The target is a histidine kinase from Burkholderia, possibly just one domain of it.

Target sequence: MRTTKVIEETTVGSRSHVTEAPCDDTAQVIAAVERLNGIDRSTLVFDASDATVMTIGGGNDGRYVVFIASEIDAVLLNLATPEAPADETIELVTGGQRGGYPAQQCVDRATATRAAVYFVSTGGADPRLCWQTG

Starting nanobody, numbered sequentially along the chain like the target: QVQLVESGGGLVQPGGSLRLSCVASGFTFGNSIMNWFRQAPGKEREFVAGVLGFINKKYYADSVKGRFTVSRDDAKNTVYLQMNSLKPEDTGVYYCKRINLFSGDTLWGQGTQVTVSS

Folding the sequences together gives this model.
């Protein structure tokens, strides 16, 4: 049985508030992704028990970055949209900070949610989605 | 410019202690996974301990659990590795590693030598 936790950050000015809860329910995952808004909520982490994490940033205009890191293997995977224009940059808020991200590293909410649901259930990257090594 | 500089390595007898420091510049720890790795001669680099930035969650390899403690001081932009009850098998070059929590961009320090020998 995987014991995944969901961690969410809310920022107000320079202050940050973090919540952590067990996460074993698809509805919880969907709701957590939906709470990202690129304003006061721009960071979401799913923490697997074996030092593997998925981080999701953004939420402004329905755009997200999704990243998986495994401490043991140095596996670093970014969710990709390879069909996006190679020279386009999308401005997102991640971790409370505005930054530019390649459009090919940004996904829509449905894709981010699917990746998160798969990760929470398996601890891994959904093989039907496109992942790039970082 | 983004940079990591390790220090605090040295020669110590078995059972001894060392504290390693990793000073970061050009980024804040809140958006970072900060890891310690080590590499013994003839072996591959292995994970030792780490901390996930804004939630301050700490992870340890089984071989060091209970003996090593990772910590951070955000005011000094520094991550520490307190190593107690050192054994000869802890000998190696210790590296600090930063992973950007959202982009996956990775940065390594140049390492500091730890030698545990009588």
């Amino acid at each position: 049985m995987r014991t995944t936790k969901v961690i969410e950050e809310t920022t107000v000015g320079s202050r940050s508030h973090v919540t952590e809860a067990p996460c074993d329910d698809t509805a919880q995952v969907i709701a957590a992704v939906e709470r990202l808004n690129g304003i006061d909520r721009s960071t979401l982490v799913f923490d697997a028990s074996d030092a593997t994490v998925m981080t999701i940033g953004g939420g402004n205009d329905g755009r997200y970055v999704v990243f998986i890191a495994s401490e043991i293997d140095a596996v670093l995977l970014n969710l990709a949209t390879p069909e996006a224009p190679a020279d386009e940059t999308i401005e997102l808020v991640t971790g409370g900070q505005r930054g530019g991200y390649p459009a090919q590293q940004c996904v829509d909410r449905a894709t981010a949610t699917r990746a998160a649901v798969y990760f929470v259930s398996t601890g891994g990257a959904d093989p039907r989605l496109c992942w790039q090594t970082g | 410019q983004v940079q990591l500089v390790e220090s605090g390595g040295g020669l110590v007898q078995p059972g001894g202690s060392l504290r390693l420091s990793c000073v970061a510049s050009g980024f804040t720890f809140g958006n970072s996974i900060m890891n310690w790795f080590r590499q013994a001669p003839g072996k591959e680099r292995e994970f030792v301990a780490g901390v996930l930035g804004f939630i301050n969650k700490k992870y340890y390899a089984d071989s060091v659990k209970g003996r090593f403690t990772v910590s951070r001081d955000d005011a000094k932009n520094t991550v520490y590795l307190q190593m107690n009850s050192l054994k000869p098998e802890d000998t190696g070059v210790y590296y600090c590693k930063r992973i950007n929590l959202f982009s996956g961009d990775t940065l390594w320090g140049q390492g500091t030598q730890v030698t545990v020998s009588s």

The complexes described here are models, and every binding outcome is a prediction drawn from them, not a measurement.

The first variant is F54Y+I55V, in the binder's CDR2. F54 lies against target I7, E9, V18, T43 and V45, and I55 touches I7. Computed binding goes down. Y54 hydrogen bonds to E9 but leaves I7 and V18, V55 spreads onto D47 and V53, and the pose shifts. Either substitution could be responsible. The starting design remains the template, the best design so far, on which each variant is built.

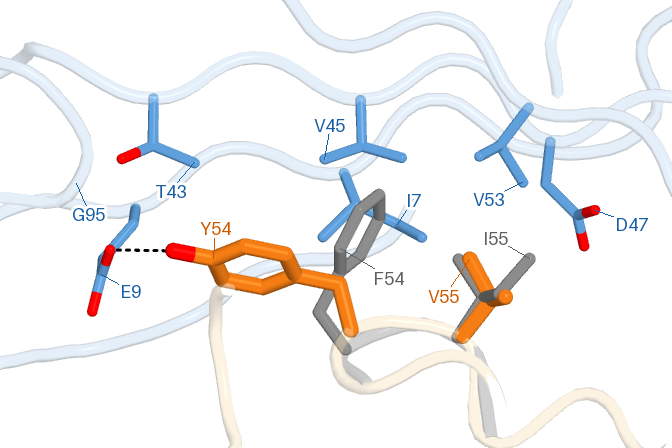
F54Y+I55V near target I7, E9, V45 and D47, with the old binder overlaid on the new pose, old side chains gray, new ones orange and target residues blue. Here and below, any dashes link polar atoms that lie close in one sampled model; only those that persist from model to model count as bonds in the text.

G30R+I99V changes a CDR1 glycine with no steady contact and a CDR3 isoleucine resting on target F67 and L76. Predicted binding is improved, and this becomes the template. R30 forms a salt bridge with target E9, while V99 keeps the same hydrophobic partners. Binder N31 gains a hydrogen bond to the G95 backbone, and binder N35 switches from E71 to D73. The new charge pair is a plausible cause, though neither substitution is tested alone.

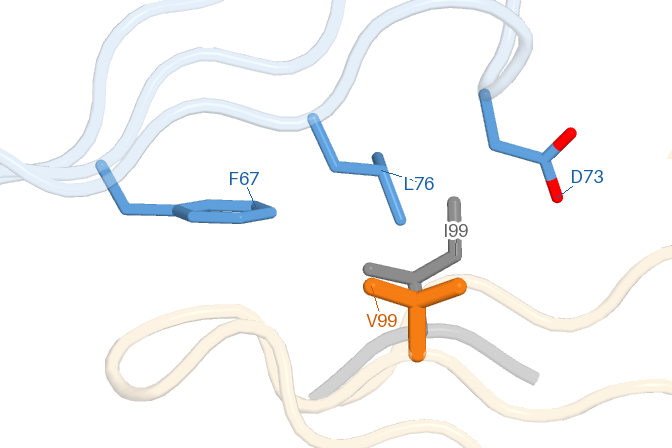
I99V beside target F67, D73 and L76.

L101D replaces a CDR3 leucine that packs against target T55 and hydrogen bonds to it through the backbone. The variant is predicted to bind more weakly. D101 only grazes T55 and F67, and the salt bridge from binder K97 to target D73 disappears. A short, charged side chain is probably a poor cover for this largely uncharged strand surface.

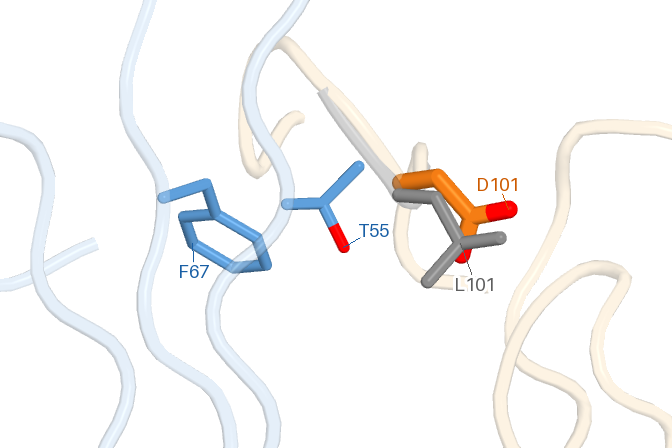
L101D beside target T55 and F67.

In F54T+G104Y, the original phenylalanine covers target I7, V18, T43 and V45, while the CDR3 glycine skims F67, L76 and N78. Predicted binding is much weaker. Y104 fills in against those residues, reaches Q105, T133 and G134, and hydrogen bonds to N78, but T54 touches only E9 and the pose moves. Lost hydrophobic cover at 54 or new bulk at 104 could outweigh the added contacts.

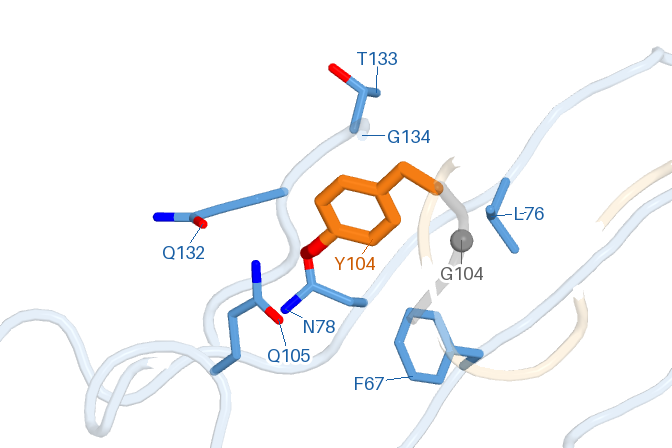
G104Y among target F67, L76, N78, Q105, T133 and G134.

F54L alone swaps the same ring, on target I7, V18, T43 and V45, for an aliphatic side chain. Computed binding goes up, so L54 joins the template. The leucine holds steady contact only with V45, so the contacts do not explain the gain. Perhaps a smaller hydrophobic group settles more easily here.

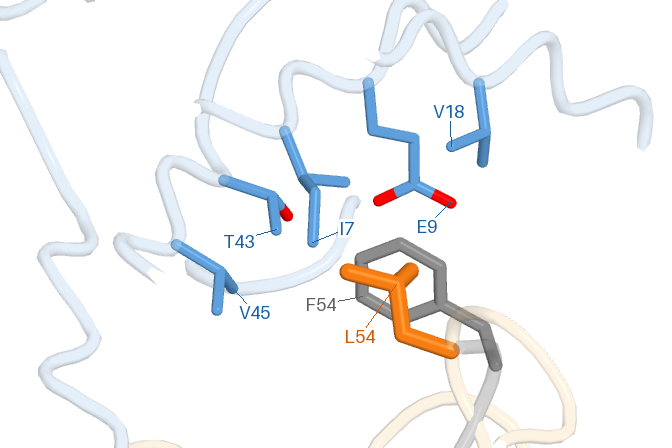
F54L near target I7, V18, T43 and V45.

Next is T28S+L54E. T28 in CDR1 brushes target Q97, and L54 sits on V45. Predicted binding is reduced. S28 has no steady partner, and E54 hydrogen bonds to S16 but lies close to target E9. Repulsion between the glutamates is a likely cost, although T28S may contribute.

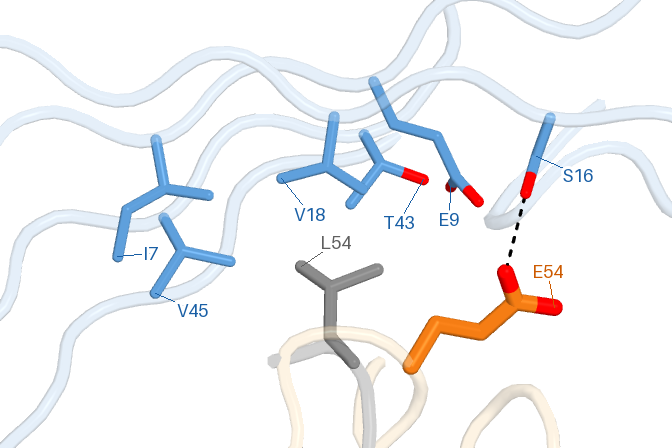
L54E near target E9, S16 and V45.

K97Y+N100D alters CDR3, where K97 forms a salt bridge with target D73 and N100 hardly reaches F67. Computed binding drops sharply. Y97 moves to A74, D100 finds no steady contact, and binder N35 and F37 also let go of D73. Removing a positive charge and adding a negative one probably suits this acidic region badly, though the two effects cannot be separated.

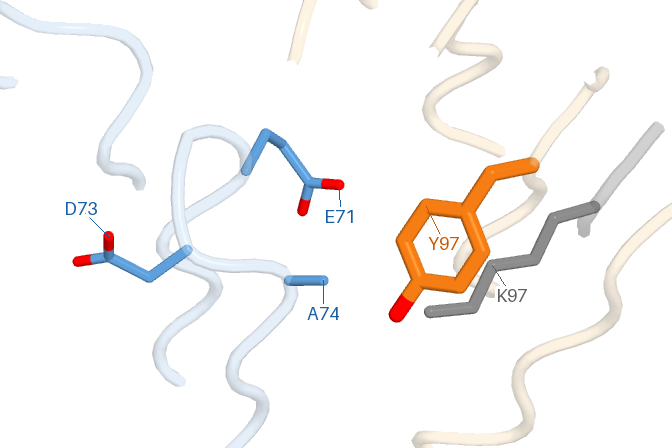
K97Y near target E71, D73 and A74.

L54I exchanges the leucine on target V45 for its isomer. Predicted binding is essentially unchanged, and the template keeps leucine. I54 touches T43 as well as V45, suggesting that medium size and hydrophobicity matter more here than branching.

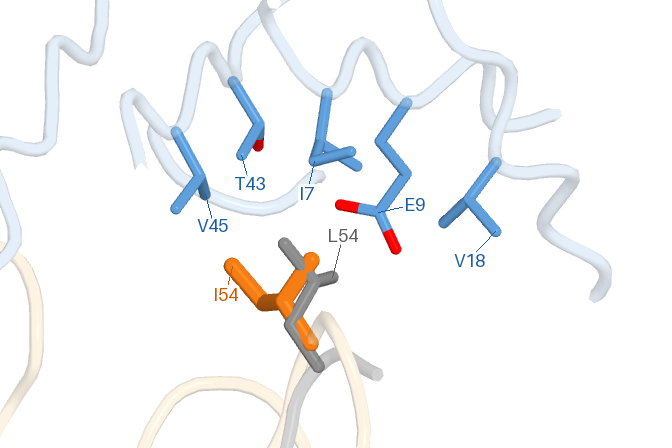
L54I near target T43 and V45.

Y59V+T106R replaces a CDR2 tyrosine lying on target A51 and I72, along with a CDR3 threonine at the edge of L76. This variant is predicted to bind far more weakly. V59 keeps I72 but not A51, and R106 hydrogen bonds to the G134 backbone. Binder F37 and K97 stop packing on D73, and V99 leaves F67. The tyrosine may help seat this side of the binder, but the arginine could also be disruptive.

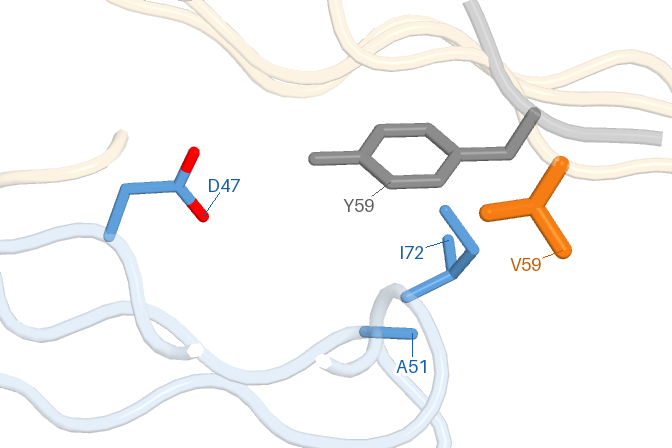
Y59V near target D47, A51 and I72.

Y59G+S103F removes that same tyrosine from A51 and I72 and changes a CDR3 serine whose backbone hydrogen bonds to target N78. Computed binding falls. F103 preserves the bond and adds contact with target Y101, but G59 has no steady partner and the K97 salt bridge to D73 is lost. Both variants lacking Y59 fare worse, which hints at its value without isolating it.

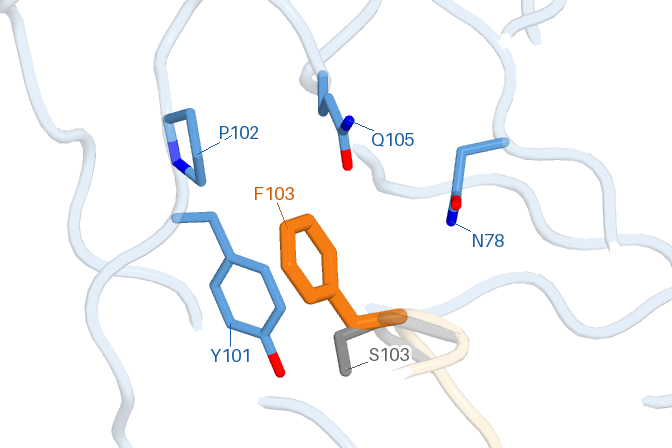
S103F near target N78 and Y101.

V99T puts a hydroxyl in place of a methyl on the valine that contacts target F67 and L76. Predicted binding is weaker. T99 keeps both partners and even hydrogen bonds to E71. With shape nearly constant, the likely cost is partly burying a polar group against a hydrophobic patch.

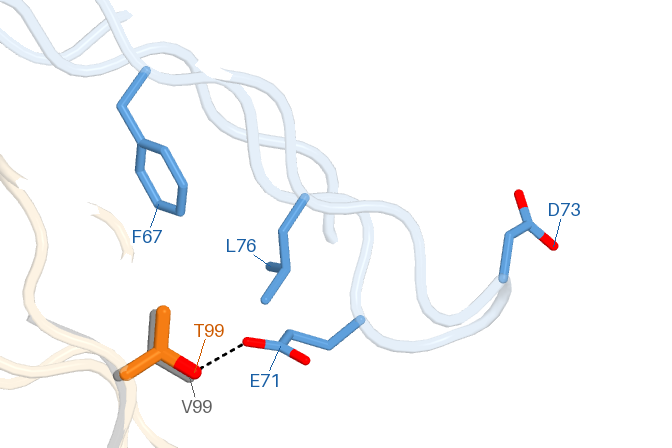
V99T near target F67, E71 and L76.

With V99M, the residue on F67 and L76 becomes longer and more flexible. Predicted binding is greatly reduced. M99 trades F67 for A69, binder N35 and F37 lose target D73, and Y59 loses I72. The extra length may push the neighboring interface out of place.

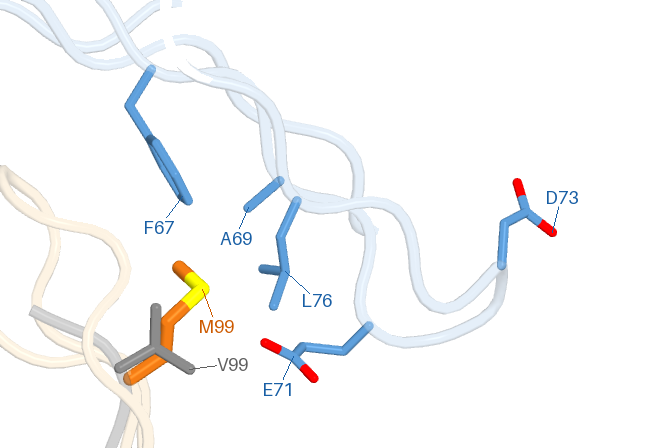
V99M near target F67, A69, D73 and L76.

I33F+V99T pairs a change at CDR1's I33, which barely reaches target A69, with another at the valine on F67 and L76. Computed binding goes down. F33 covers A51, V53 and E71, while T99 bonds to E71 and leaves F67. Binder N35 and F37 lose D73. V99T is already unfavorable alone, and the added ring does not rescue it.

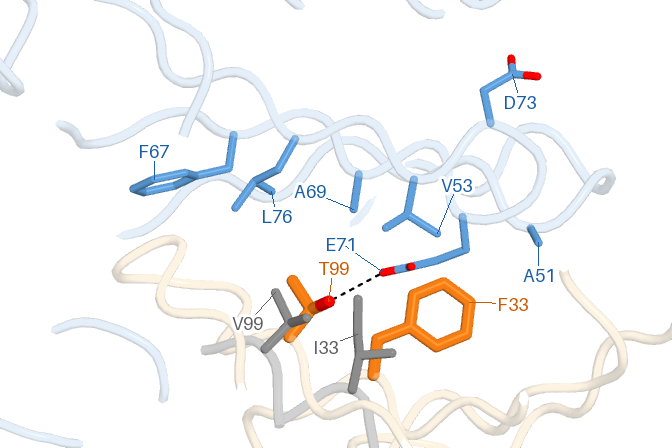
I33F+V99T near target A51, V53, F67, E71 and L76.

F102Y adds a hydroxyl to the CDR3 ring nestled among target T43, T55, I56, G57, T94 and G95. The result is predicted to bind more weakly. Y102 hydrogen bonds to E9 but leaves T55, I56 and G57. The pose shifts, and binder R30 and N31 lose their bonds to G95. The hydroxyl seems to draw the ring out of its seat.

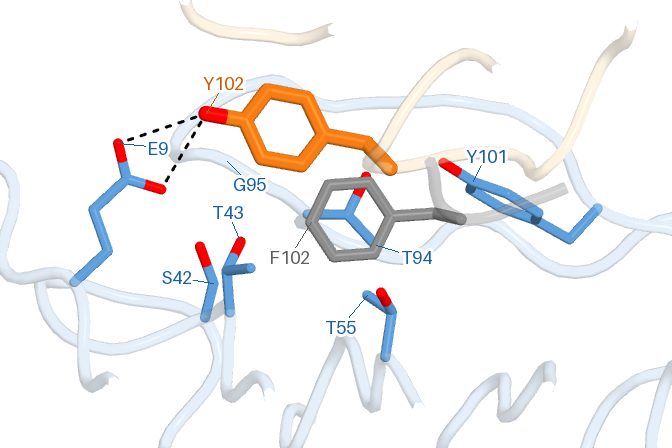
F102Y near target E9, T43, T55, T94 and G95.

V99W places a large aromatic group where valine meets target F67 and L76. Predicted binding is reduced. W99 retains both and adds V53, T55 and A69, yet the binder's N35, F37 and Y59 lose their contacts with D73 and I72, as with methionine. Bulk probably displaces the neighbors again, with the broader packing perhaps explaining the smaller penalty.

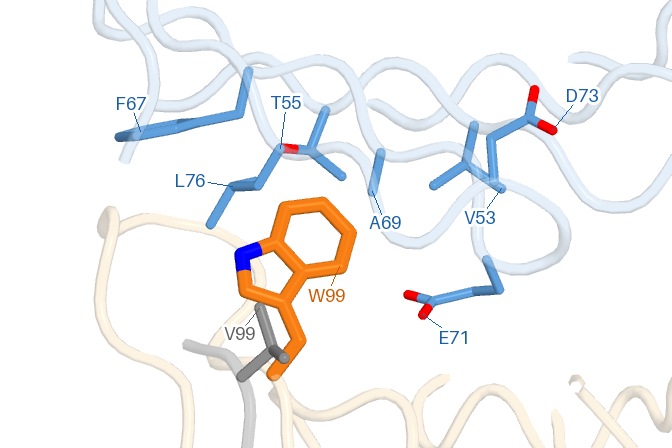
W99 from V99W among target V53, T55, F67, A69 and L76.

G53I adds a branched side chain to a CDR2 glycine with no steady target contact. Predicted binding is stronger, and the substitution is kept. I53 has no steady contact either, but binder T28 now hydrogen bonds to Q97, L52 packs on V53, and V99 reaches D73. The effect is presumably indirect, perhaps through a firmer loop shape.

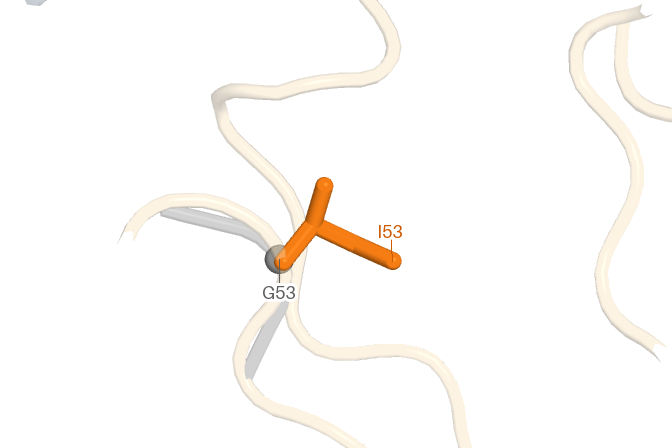
G53I, with no target residue close enough to be drawn.

The best design overall is G30R+G53I+F54L+I99V. It is predicted to bind far more tightly than the starting nanobody, and its modeled interface is confident.

Final sequence: QVQLVESGGGLVQPGGSLRLSCVASGFTFRNSIMNWFRQAPGKEREFVAGVLILINKKYYADSVKGRFTVSRDDAKNTVYLQMNSLKPEDTGVYYCKRVNLFSGDTLWGQGTQVTVSS

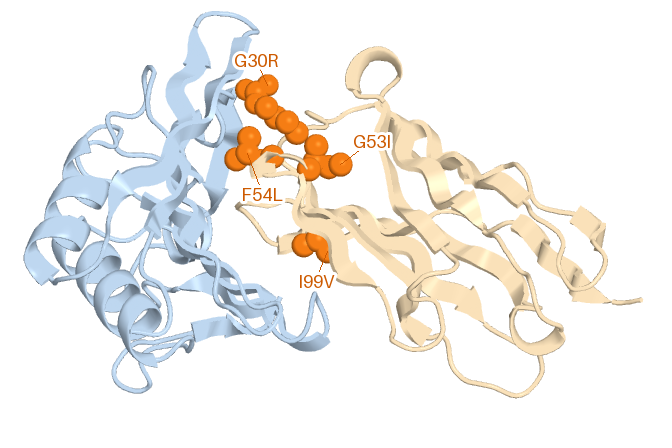
The final complex, with the target pale blue, the binder pale orange and side chains that differ from the start as orange spheres.

Against this target, the predictions favor well-fitted hydrophobic side chains flanked by positive charges. In CDR3, that means a compact valine at 99 on target F67 and L76, leucine at 101 on T55, and phenylalanine at 102 between T43 and G95, with backbone hydrogen bonds from 101 to T55 and 103 to N78. In CDR2, they favor leucine or isoleucine at 54 near target V18 and V45, isoleucine over glycine at 53, and probably tyrosine at 59 on A51 and I72. Binder R30, K57 and K97 pair with target E9, D47 and D73, respectively, and binder N35 and F37 add support at D73.

The predictions disfavor aspartate at 101, a hydroxyl at 99 or 102, bulk at 99, and probably polar side chains at 54. Extra contacts are a poor guide by themselves, especially when they come with a shifted pose or a looser hold on target D73.